Biochemist: Which surface of the target, a bacterial UPF0175 family protein, does this antibody Fv cover?

The target sequence: MPLKKIELSFPSEVLEMLATTYQDNADVIKEAAVLELYREGKISSGKAAEMLGMDRFEFIKYAGKKGIPFIRITPEELEEEVRLLEKI

The starting design: VH: EVKLEESGGGLVQPGGSMKLSCAASGFTFSQAEMDWVRQSPEKGLEWVAEIYPKRLLRATNYAESVKGRFTISRDDSRSVVYLQMNNLKPEDTGIYYCTGDSQTYWGQGTTLTVSS VL: DIVLTQSPASLAVSLGQRATISCRASESVILDGVSLLNWFQQKAGQPPKFLIYAASKLQSGVPARFSGSGSGTDFSLIIHPVEEDDTAVYFCQQVKGITDTFGGGTKLEIK

A model of the two together, with the target as the first chain:
Amino acid sequence: MPLKKIELSFPSEVLEMLATTYQDNADVIKEAAVLELYREGKISSGKAAEMLGMDRFEFIKYAGKKGIPFIRITPEELEEEVRLLEKI
Amino acid sequence: EVKLEESGGGLVQPGGSMKLSCAASGFTFSQAEMDWVRQSPEKGLEWVAEIYPKRLLRATNYAESVKGRFTISRDDSRSVVYLQMNNLKPEDTGIYYCTGDSQTYWGQGTTLTVSS
Amino acid sequence: DIVLTQSPASLAVSLGQRATISCRASESVILDGVSLLNWFQQKAGQPPKFLIYAASKLQSGVPARFSGSGSGTDFSLIIHPVEEDDTAVYFCQQVKGITDTFGGGTKLEIK
Repeated sequence: MPLKKIELSFPSEVLEMLATTYQDNADVIKEAAVLELYREGKISSGKAAEMLGMDRFEFIKYAGKKGIPFIRITPEELEEEVRLLEKI
Repeated sequence: EVKLEESGGGLVQPGGSMKLSCAASGFTFSQAEMDWVRQSPEKGLEWVAEIYPKRLLRATNYAESVKGRFTISRDDSRSVVYLQMNNLKPEDTGIYYCTGDSQTYWGQGTTLTVSS
Repeated sequence: DIVLTQSPASLAVSLGQRATISCRASESVILDGVSLLNWFQQKAGQPPKFLIYAASKLQSGVPARFSGSGSGTDFSLIIHPVEEDDTAVYFCQQVKGITDTFGGGTKLEIK
């Protein structure tokens, strides 16, 4: 995956709200962008994990702790939920 | 060879404080999730706290039973993870394991006893 | 918290036979098509050792005689053939909830 860099300008008070250091601000913005693309379903959990430098199982665990799965269910998960309900 | 070495356990009275340390080597510490897991005869294995690497903003999570009393932190330059424990209760008694890389690696544990 | 109930609490199995250890979760542990359920082995006097993640995937260096199955709420750890070195307590763990939780453990003895 080729990397591109962009330069962004924010009001200083916004940067102070994000994090305590300049490098931490970049990390916050990158994570937020990746998590949002995943939340929208525009990238898979595998792609999101790659972009954040983590394995897929770890990303899914991390995203779950951030609450993301409560707003999205995969077709496979939906089929499994229906199957379990039918067995009741 | 991966090594995780806990230290700082001992005997402490209820209401007291203790800080555990875990020195790590043999894996890329700065990129690994680190955890504390404790074990007691009464409660078995109990996850205590986790801290993520810097690329995940060193995010932390805590078991409900320790939230507000315990603080996990890490020093990536020294490859050490810490657990600051305040307002200790007898229920906190147990063996405390440091774990690395999403619990792939485990230390030998250090024993905390909270008793009068 | 998601409660994990293991059964049986203990079992004795003859050398070379099959051991099956069950873990049931109080709610589904699936996220994004993956069961967030792990298995650990703990031998006397040692820390736990990671065996299986995602219900069925073996950690590096774990013998193929260990396997995991199940999805959602009902999971099994299977050891076949059982060897003397397998005498240990086995724990399941879920990592879907904000609080990770472990089962109560199942003690395996070799007759």

Structural biologist: A mostly helical face, where hydrophobic Phe57, Ile60 and Tyr62 lie among charged Glu58, Lys61 and Lys65. Numbering is sequential along each chain; H: and L: mark the heavy and light chains, and target residues have no prefix. Every structure and effect here is computed by comparing predicted interfaces, not measured.

Biochemist: L:Val34 in CDR-L1 rests against Phe57 and Ile60. Could methionine in its place tighten the hold?

Structural biologist: Yes, a tighter hold is predicted. Methionine keeps those contacts and also reaches Arg56, so its longer, flexible side chain probably covers the patch better. This becomes the working design.

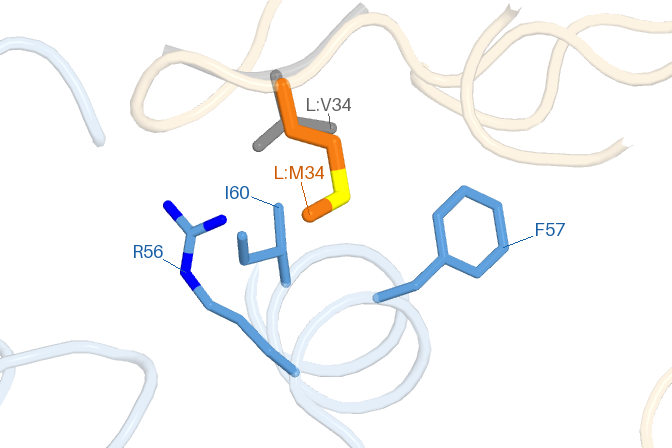
Methionine in place of L:Val34, with the old side chain gray, the new one orange and the target's Arg56, Phe57 and Ile60 blue. Dashes in these pictures mark polar contacts in a single prediction; the discussion ignores those that don't recur across predictions.

Biochemist: Where does a variant stand with proline in place of H:Arg58, which has no lasting contact, and isoleucine in place of L:Leu36, which lies against Phe57 and Ile60?

Structural biologist: Far behind the working design, with no reliable pose predicted. Proline might distort CDR-H2, or isoleucine's branching might fit poorly; I can't separate them.

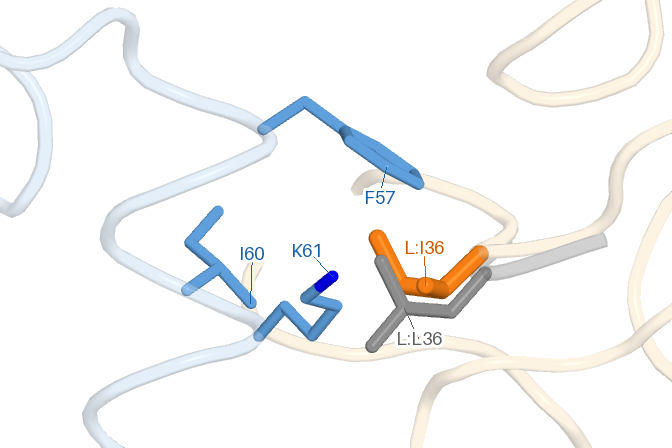
Isoleucine in place of L:Leu36, overlaid on the earlier pose beside Phe57, Ile60 and Lys61.

Biochemist: L:Asp32 hydrogen-bonds to Tyr38, Ser45 and, through its backbone, Arg56, and touches Ile60. L:Gly97 grazes Lys65. If I introduce serine and proline respectively, does binding go down?

Structural biologist: Yes, predicted binding drops sharply, leaving no dependable pose. Serine may be too short for that polar network, or proline may strain CDR-L3.

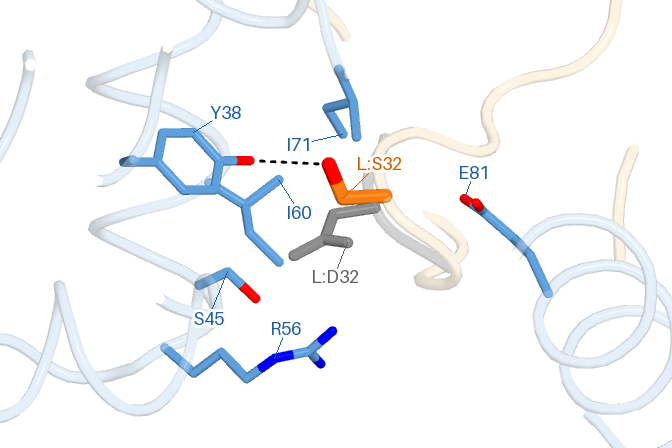
Serine in place of L:Asp32, with target residues including Tyr38, Ser45, Arg56 and Ile60.

Biochemist: H:Asp101 has no steady partner, and L:Ile98 only brushes Lys65. Could glycine and valine, respectively, tighten the hold?

Structural biologist: No, the modelled hold stays similar. Glycine skims Glu58, valine's backbone hydrogen-bonds to Lys65, and H:Glu33 no longer crowds the like-charged Glu58. These shifts apparently add little, and neither substitution is kept.

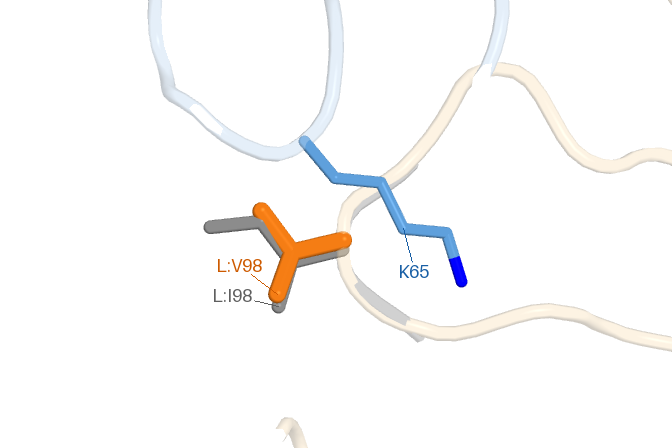
Valine in place of L:Ile98 near Lys65, with the old binder overlaid on the new pose.

Biochemist: H:Leu56 sits against Met54 and Tyr62. Where does lysine there, plus glutamine in place of L:Ile98, leave us?

Structural biologist: Level in predicted binding, so we keep neither. Lysine preserves the packing and pairs with Glu31, while glutamine hydrogen-bonds to Lys65. However, H:Lys54 loses its salt bridge to Asp27, and H:Arg55 its bonds to the Leu52 and Gly53 backbone. Gains and losses may cancel.

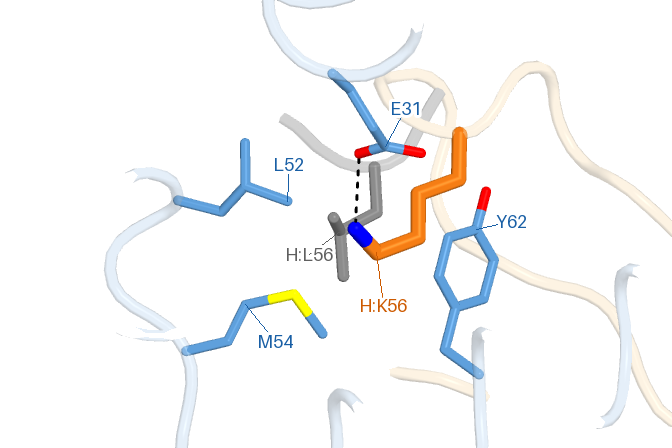
Lysine in place of H:Leu56, with Glu31, Leu52, Met54 and Tyr62.

Biochemist: If I put methionine in place of L:Leu37, which has no stable target contact, does binding fall?

Structural biologist: No, it is expected to hold steady, probably because methionine doesn't engage the target either. Leucine stays.

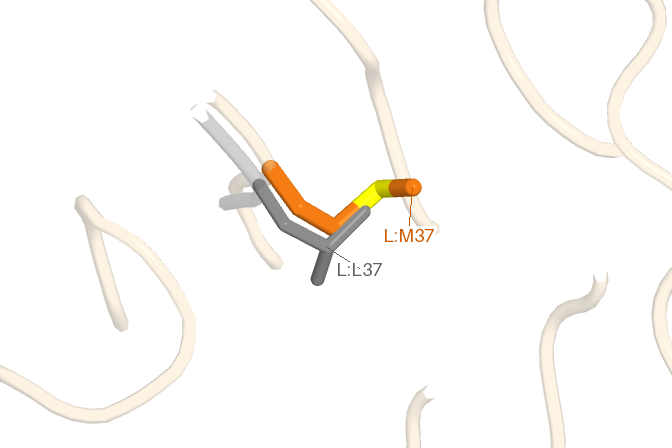
Methionine in place of L:Leu37, with no target residue close enough to show.

Biochemist: H:Tyr52 leans on Tyr62. Could phenylalanine there, with isoleucine again replacing L:Leu36 beside Phe57 and Ile60, tighten the hold?

Structural biologist: No, the predicted hold is far looser, and no trustworthy pose emerges. Both variants carrying L:Ile36 fare badly, which casts suspicion on it, though the missing tyrosine hydroxyl could also matter.

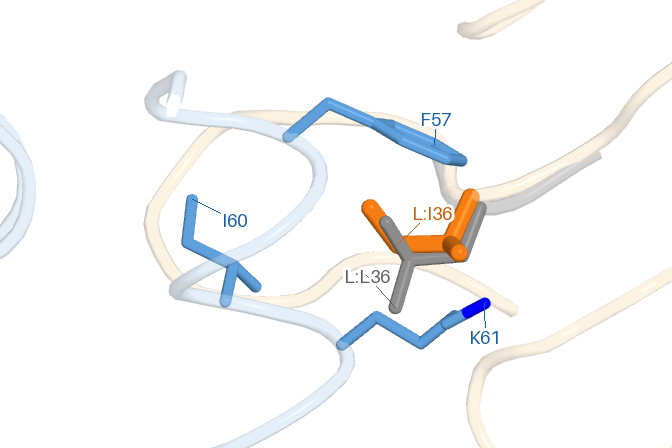
Isoleucine in place of L:Leu36, superimposed on the earlier pose near Phe57, Ile60 and Lys61.

Biochemist: L:Lys57 in CDR-L2 makes no persistent contact. Where does asparagine in its place stand?

Structural biologist: Level with the working design in the prediction. Asparagine finds no partner either, so the charge here seems unimportant. Lysine stays.

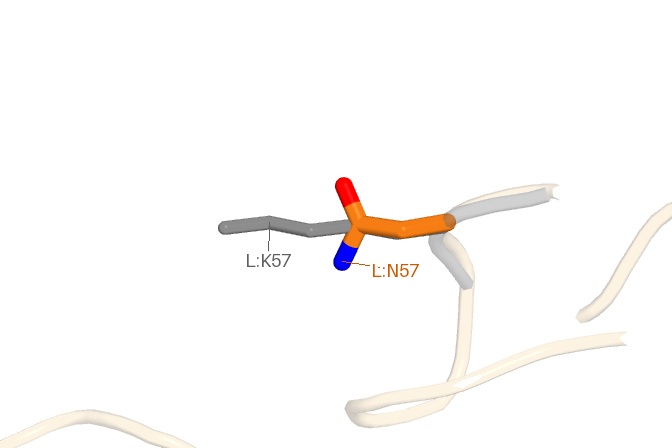
Asparagine in place of L:Lys57, with the old binder overlaid on the new pose and no target residue near enough to show.

Biochemist: If I introduce only valine in place of L:Ile98, at the fringe of Lys65, does binding go down?

Structural biologist: No, computed binding holds steady. The backbone hydrogen bond to Lys65 reappears, but with valine or glutamine it brings no evident gain. Isoleucine stays.

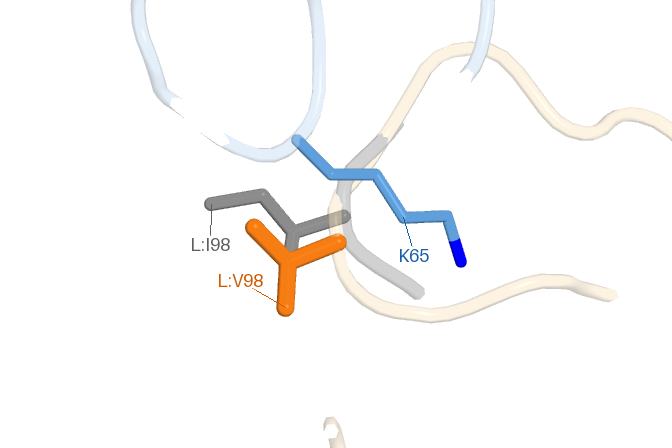
Valine in place of L:Ile98 beside Lys65.

Biochemist: H:Arg55 hydrogen-bonds to the Leu52 and Gly53 backbone, and L:Asp100 pairs with Lys65. Could lysine and glutamate, respectively, tighten the hold?

Structural biologist: Yes, the predicted hold is tighter. Lysine keeps only the Gly53 bond, but glutamate bridges Lys61 as well as Lys65, and H:Glu50 also picks up Lys61. Glutamate's extra reach is a plausible reason, though neither substitution is isolated. Both join the working design.

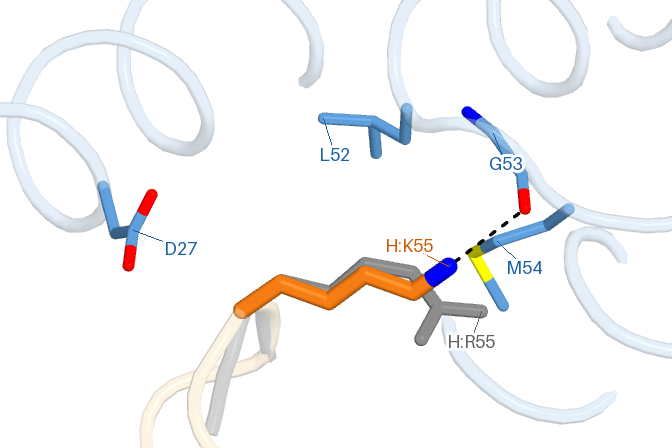
Lysine in place of H:Arg55, with Asp27, Leu52, Gly53 and Met54.

Biochemist: Framework residue L:Tyr53 lies against Phe57. Where does arginine in its place stand?

Structural biologist: Level in modelled binding. Arginine still touches Phe57 and forms salt bridges with Asp55 and Glu58, but L:Asp32 loses one with Arg56, and H:Leu56 a backbone hydrogen bond to Tyr62. That may be an even trade, and the working design is unchanged.

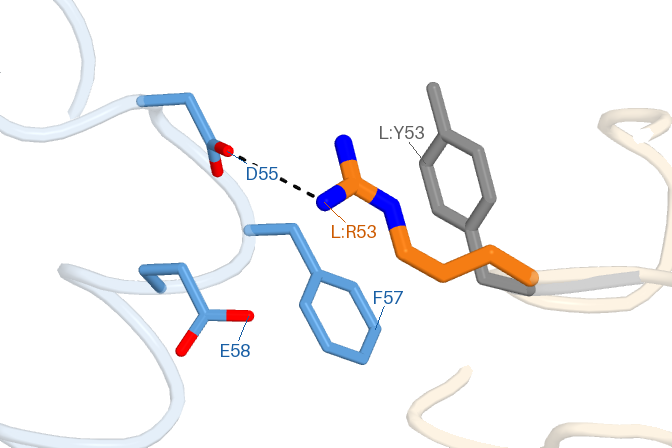
Arginine in place of L:Tyr53 near Asp55, Phe57 and Glu58, with the old binder overlaid on the new pose.

Biochemist: So if I put arginine in place of H:Tyr52, against Tyr62, does binding go down?

Structural biologist: Yes, predicted binding drops. Arginine keeps the Tyr62 contact and pairs with Glu58, but brings positive charge close to Lys61, which loses its bridge to H:Glu50. That disruption probably outweighs the gain, so tyrosine stays.

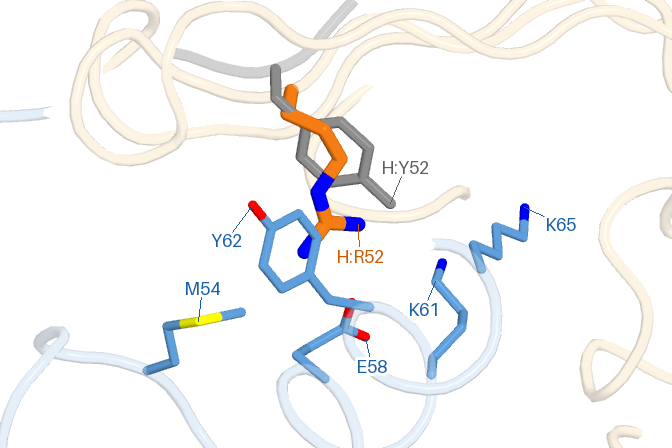
Arginine in place of H:Tyr52, with target residues including Glu58, Lys61 and Tyr62.

Biochemist: Could aspartate in place of L:Leu36, on Phe57 and Ile60, with alanine in place of L:Asn38, which grazes Phe57, tighten the hold?

Structural biologist: No, a far looser hold is predicted, without a credible pose. Burying a charge against hydrophobic side chains is probably costly, although alanine may contribute.

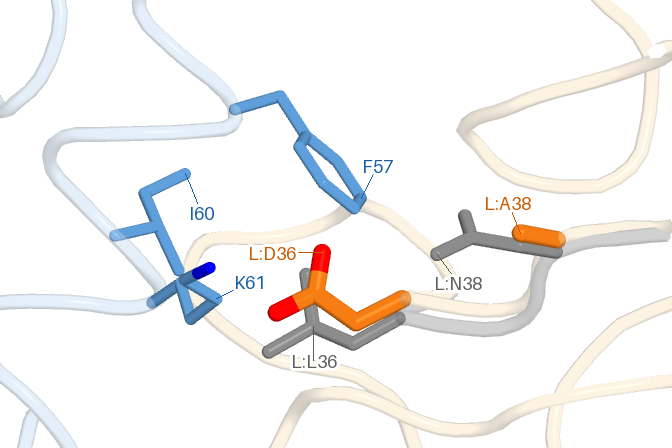
Aspartate in place of L:Leu36 and alanine in place of L:Asn38, overlaid on the earlier pose near Phe57, Ile60 and Lys61.

Biochemist: H:Glu33 pairs with Lys61 but sits near the like-charged Glu58. Where does arginine there stand, combined with arginine in place of L:Tyr53 on Phe57?

Structural biologist: Ahead in predicted binding, and both are kept. H:Arg33 pairs with Glu58 and lies along Lys61 despite their like charges. L:Arg53 bridges Asp55 and retains Phe57, while H:Tyr52 gains a hydrogen bond to Lys61. Since L:Arg53 alone is neutral, the gain seems to need H:Arg33, by itself or in combination. Perhaps H:Glu50 and L:Glu100 already satisfy Lys61, freeing this position for Glu58.

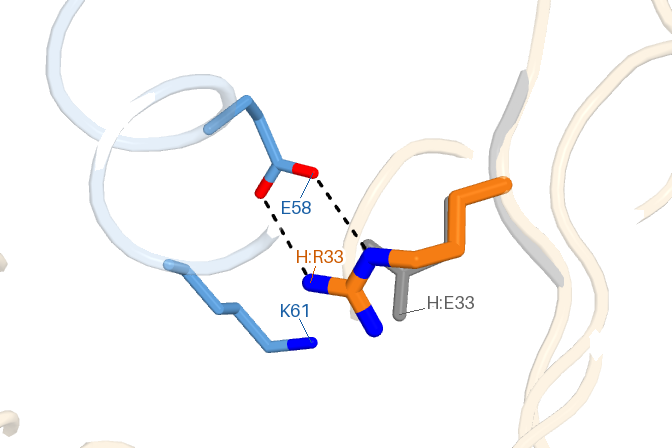
Arginine in place of H:Glu33 near Glu58 and Lys61, with the old binder overlaid on the new pose.

Biochemist: H:Ser102 hydrogen-bonds to Glu58, and L:Gly97 skims Lys65. If I introduce alanine and serine respectively, does binding fall?

Structural biologist: No, it holds steady in the prediction. Alanine loses the hydrogen bond, serine only brushes Lys65, and L:Ile98 settles against that lysine. The lost bond seems dispensable here, but neither substitution is kept.

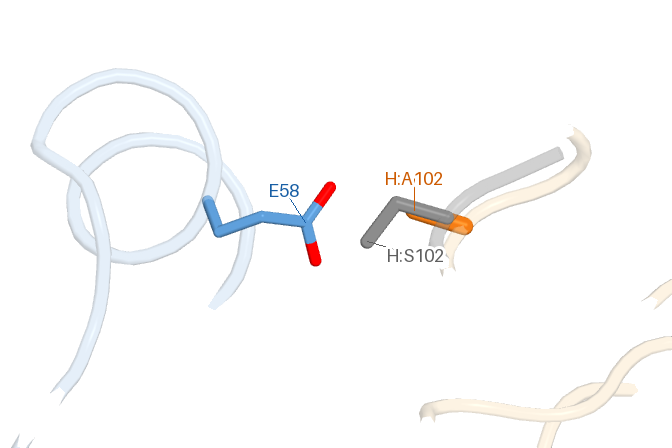
Alanine in place of H:Ser102 beside Glu58.

Biochemist: Which design is best overall?

Structural biologist: The one carrying H:Arg33, H:Lys55, L:Met34, L:Arg53 and L:Glu100. Its predicted binding is far better than the starting design's, with moderate confidence in the interface.

Its sequence: VH: EVKLEESGGGLVQPGGSMKLSCAASGFTFSQARMDWVRQSPEKGLEWVAEIYPKKLLRATNYAESVKGRFTISRDDSRSVVYLQMNNLKPEDTGIYYCTGDSQTYWGQGTTLTVSS VL: DIVLTQSPASLAVSLGQRATISCRASESVILDGMSLLNWFQQKAGQPPKFLIRAASKLQSGVPARFSGSGSGTDFSLIIHPVEEDDTAVYFCQQVKGITETFGGGTKLEIK

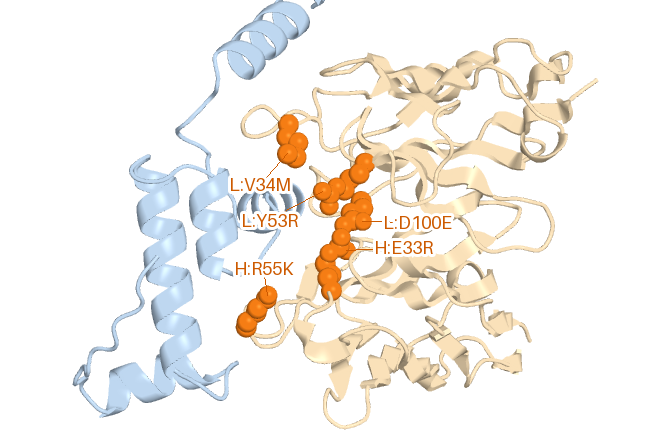
The final complex, with the target pale blue, the binder pale orange and side chains that differ from the start as orange spheres.

Biochemist: What does this target want from a binder?

Structural biologist: The predictions favor hydrophobic cover over Phe57 and Ile60, with flexible methionine at L:34 and leucine at L:36, and aspartate at L:32 facing Tyr38 and Ser45. Around Tyr62, they favor tyrosine at H:52 and a side chain with nonpolar length at H:56. Charges work best as a network: glutamates at H:50 and L:100 for Lys61 and Lys65, and arginines at H:33 and L:53 for Glu58 and Asp55.

They argue against arginine at H:52 and, less certainly because those substitutions come in pairs, against replacing L:Leu36 or L:Asp32 or putting proline at H:58 or L:97. Positions that miss the target offer little, as do new salt bridges that come at the expense of existing contacts.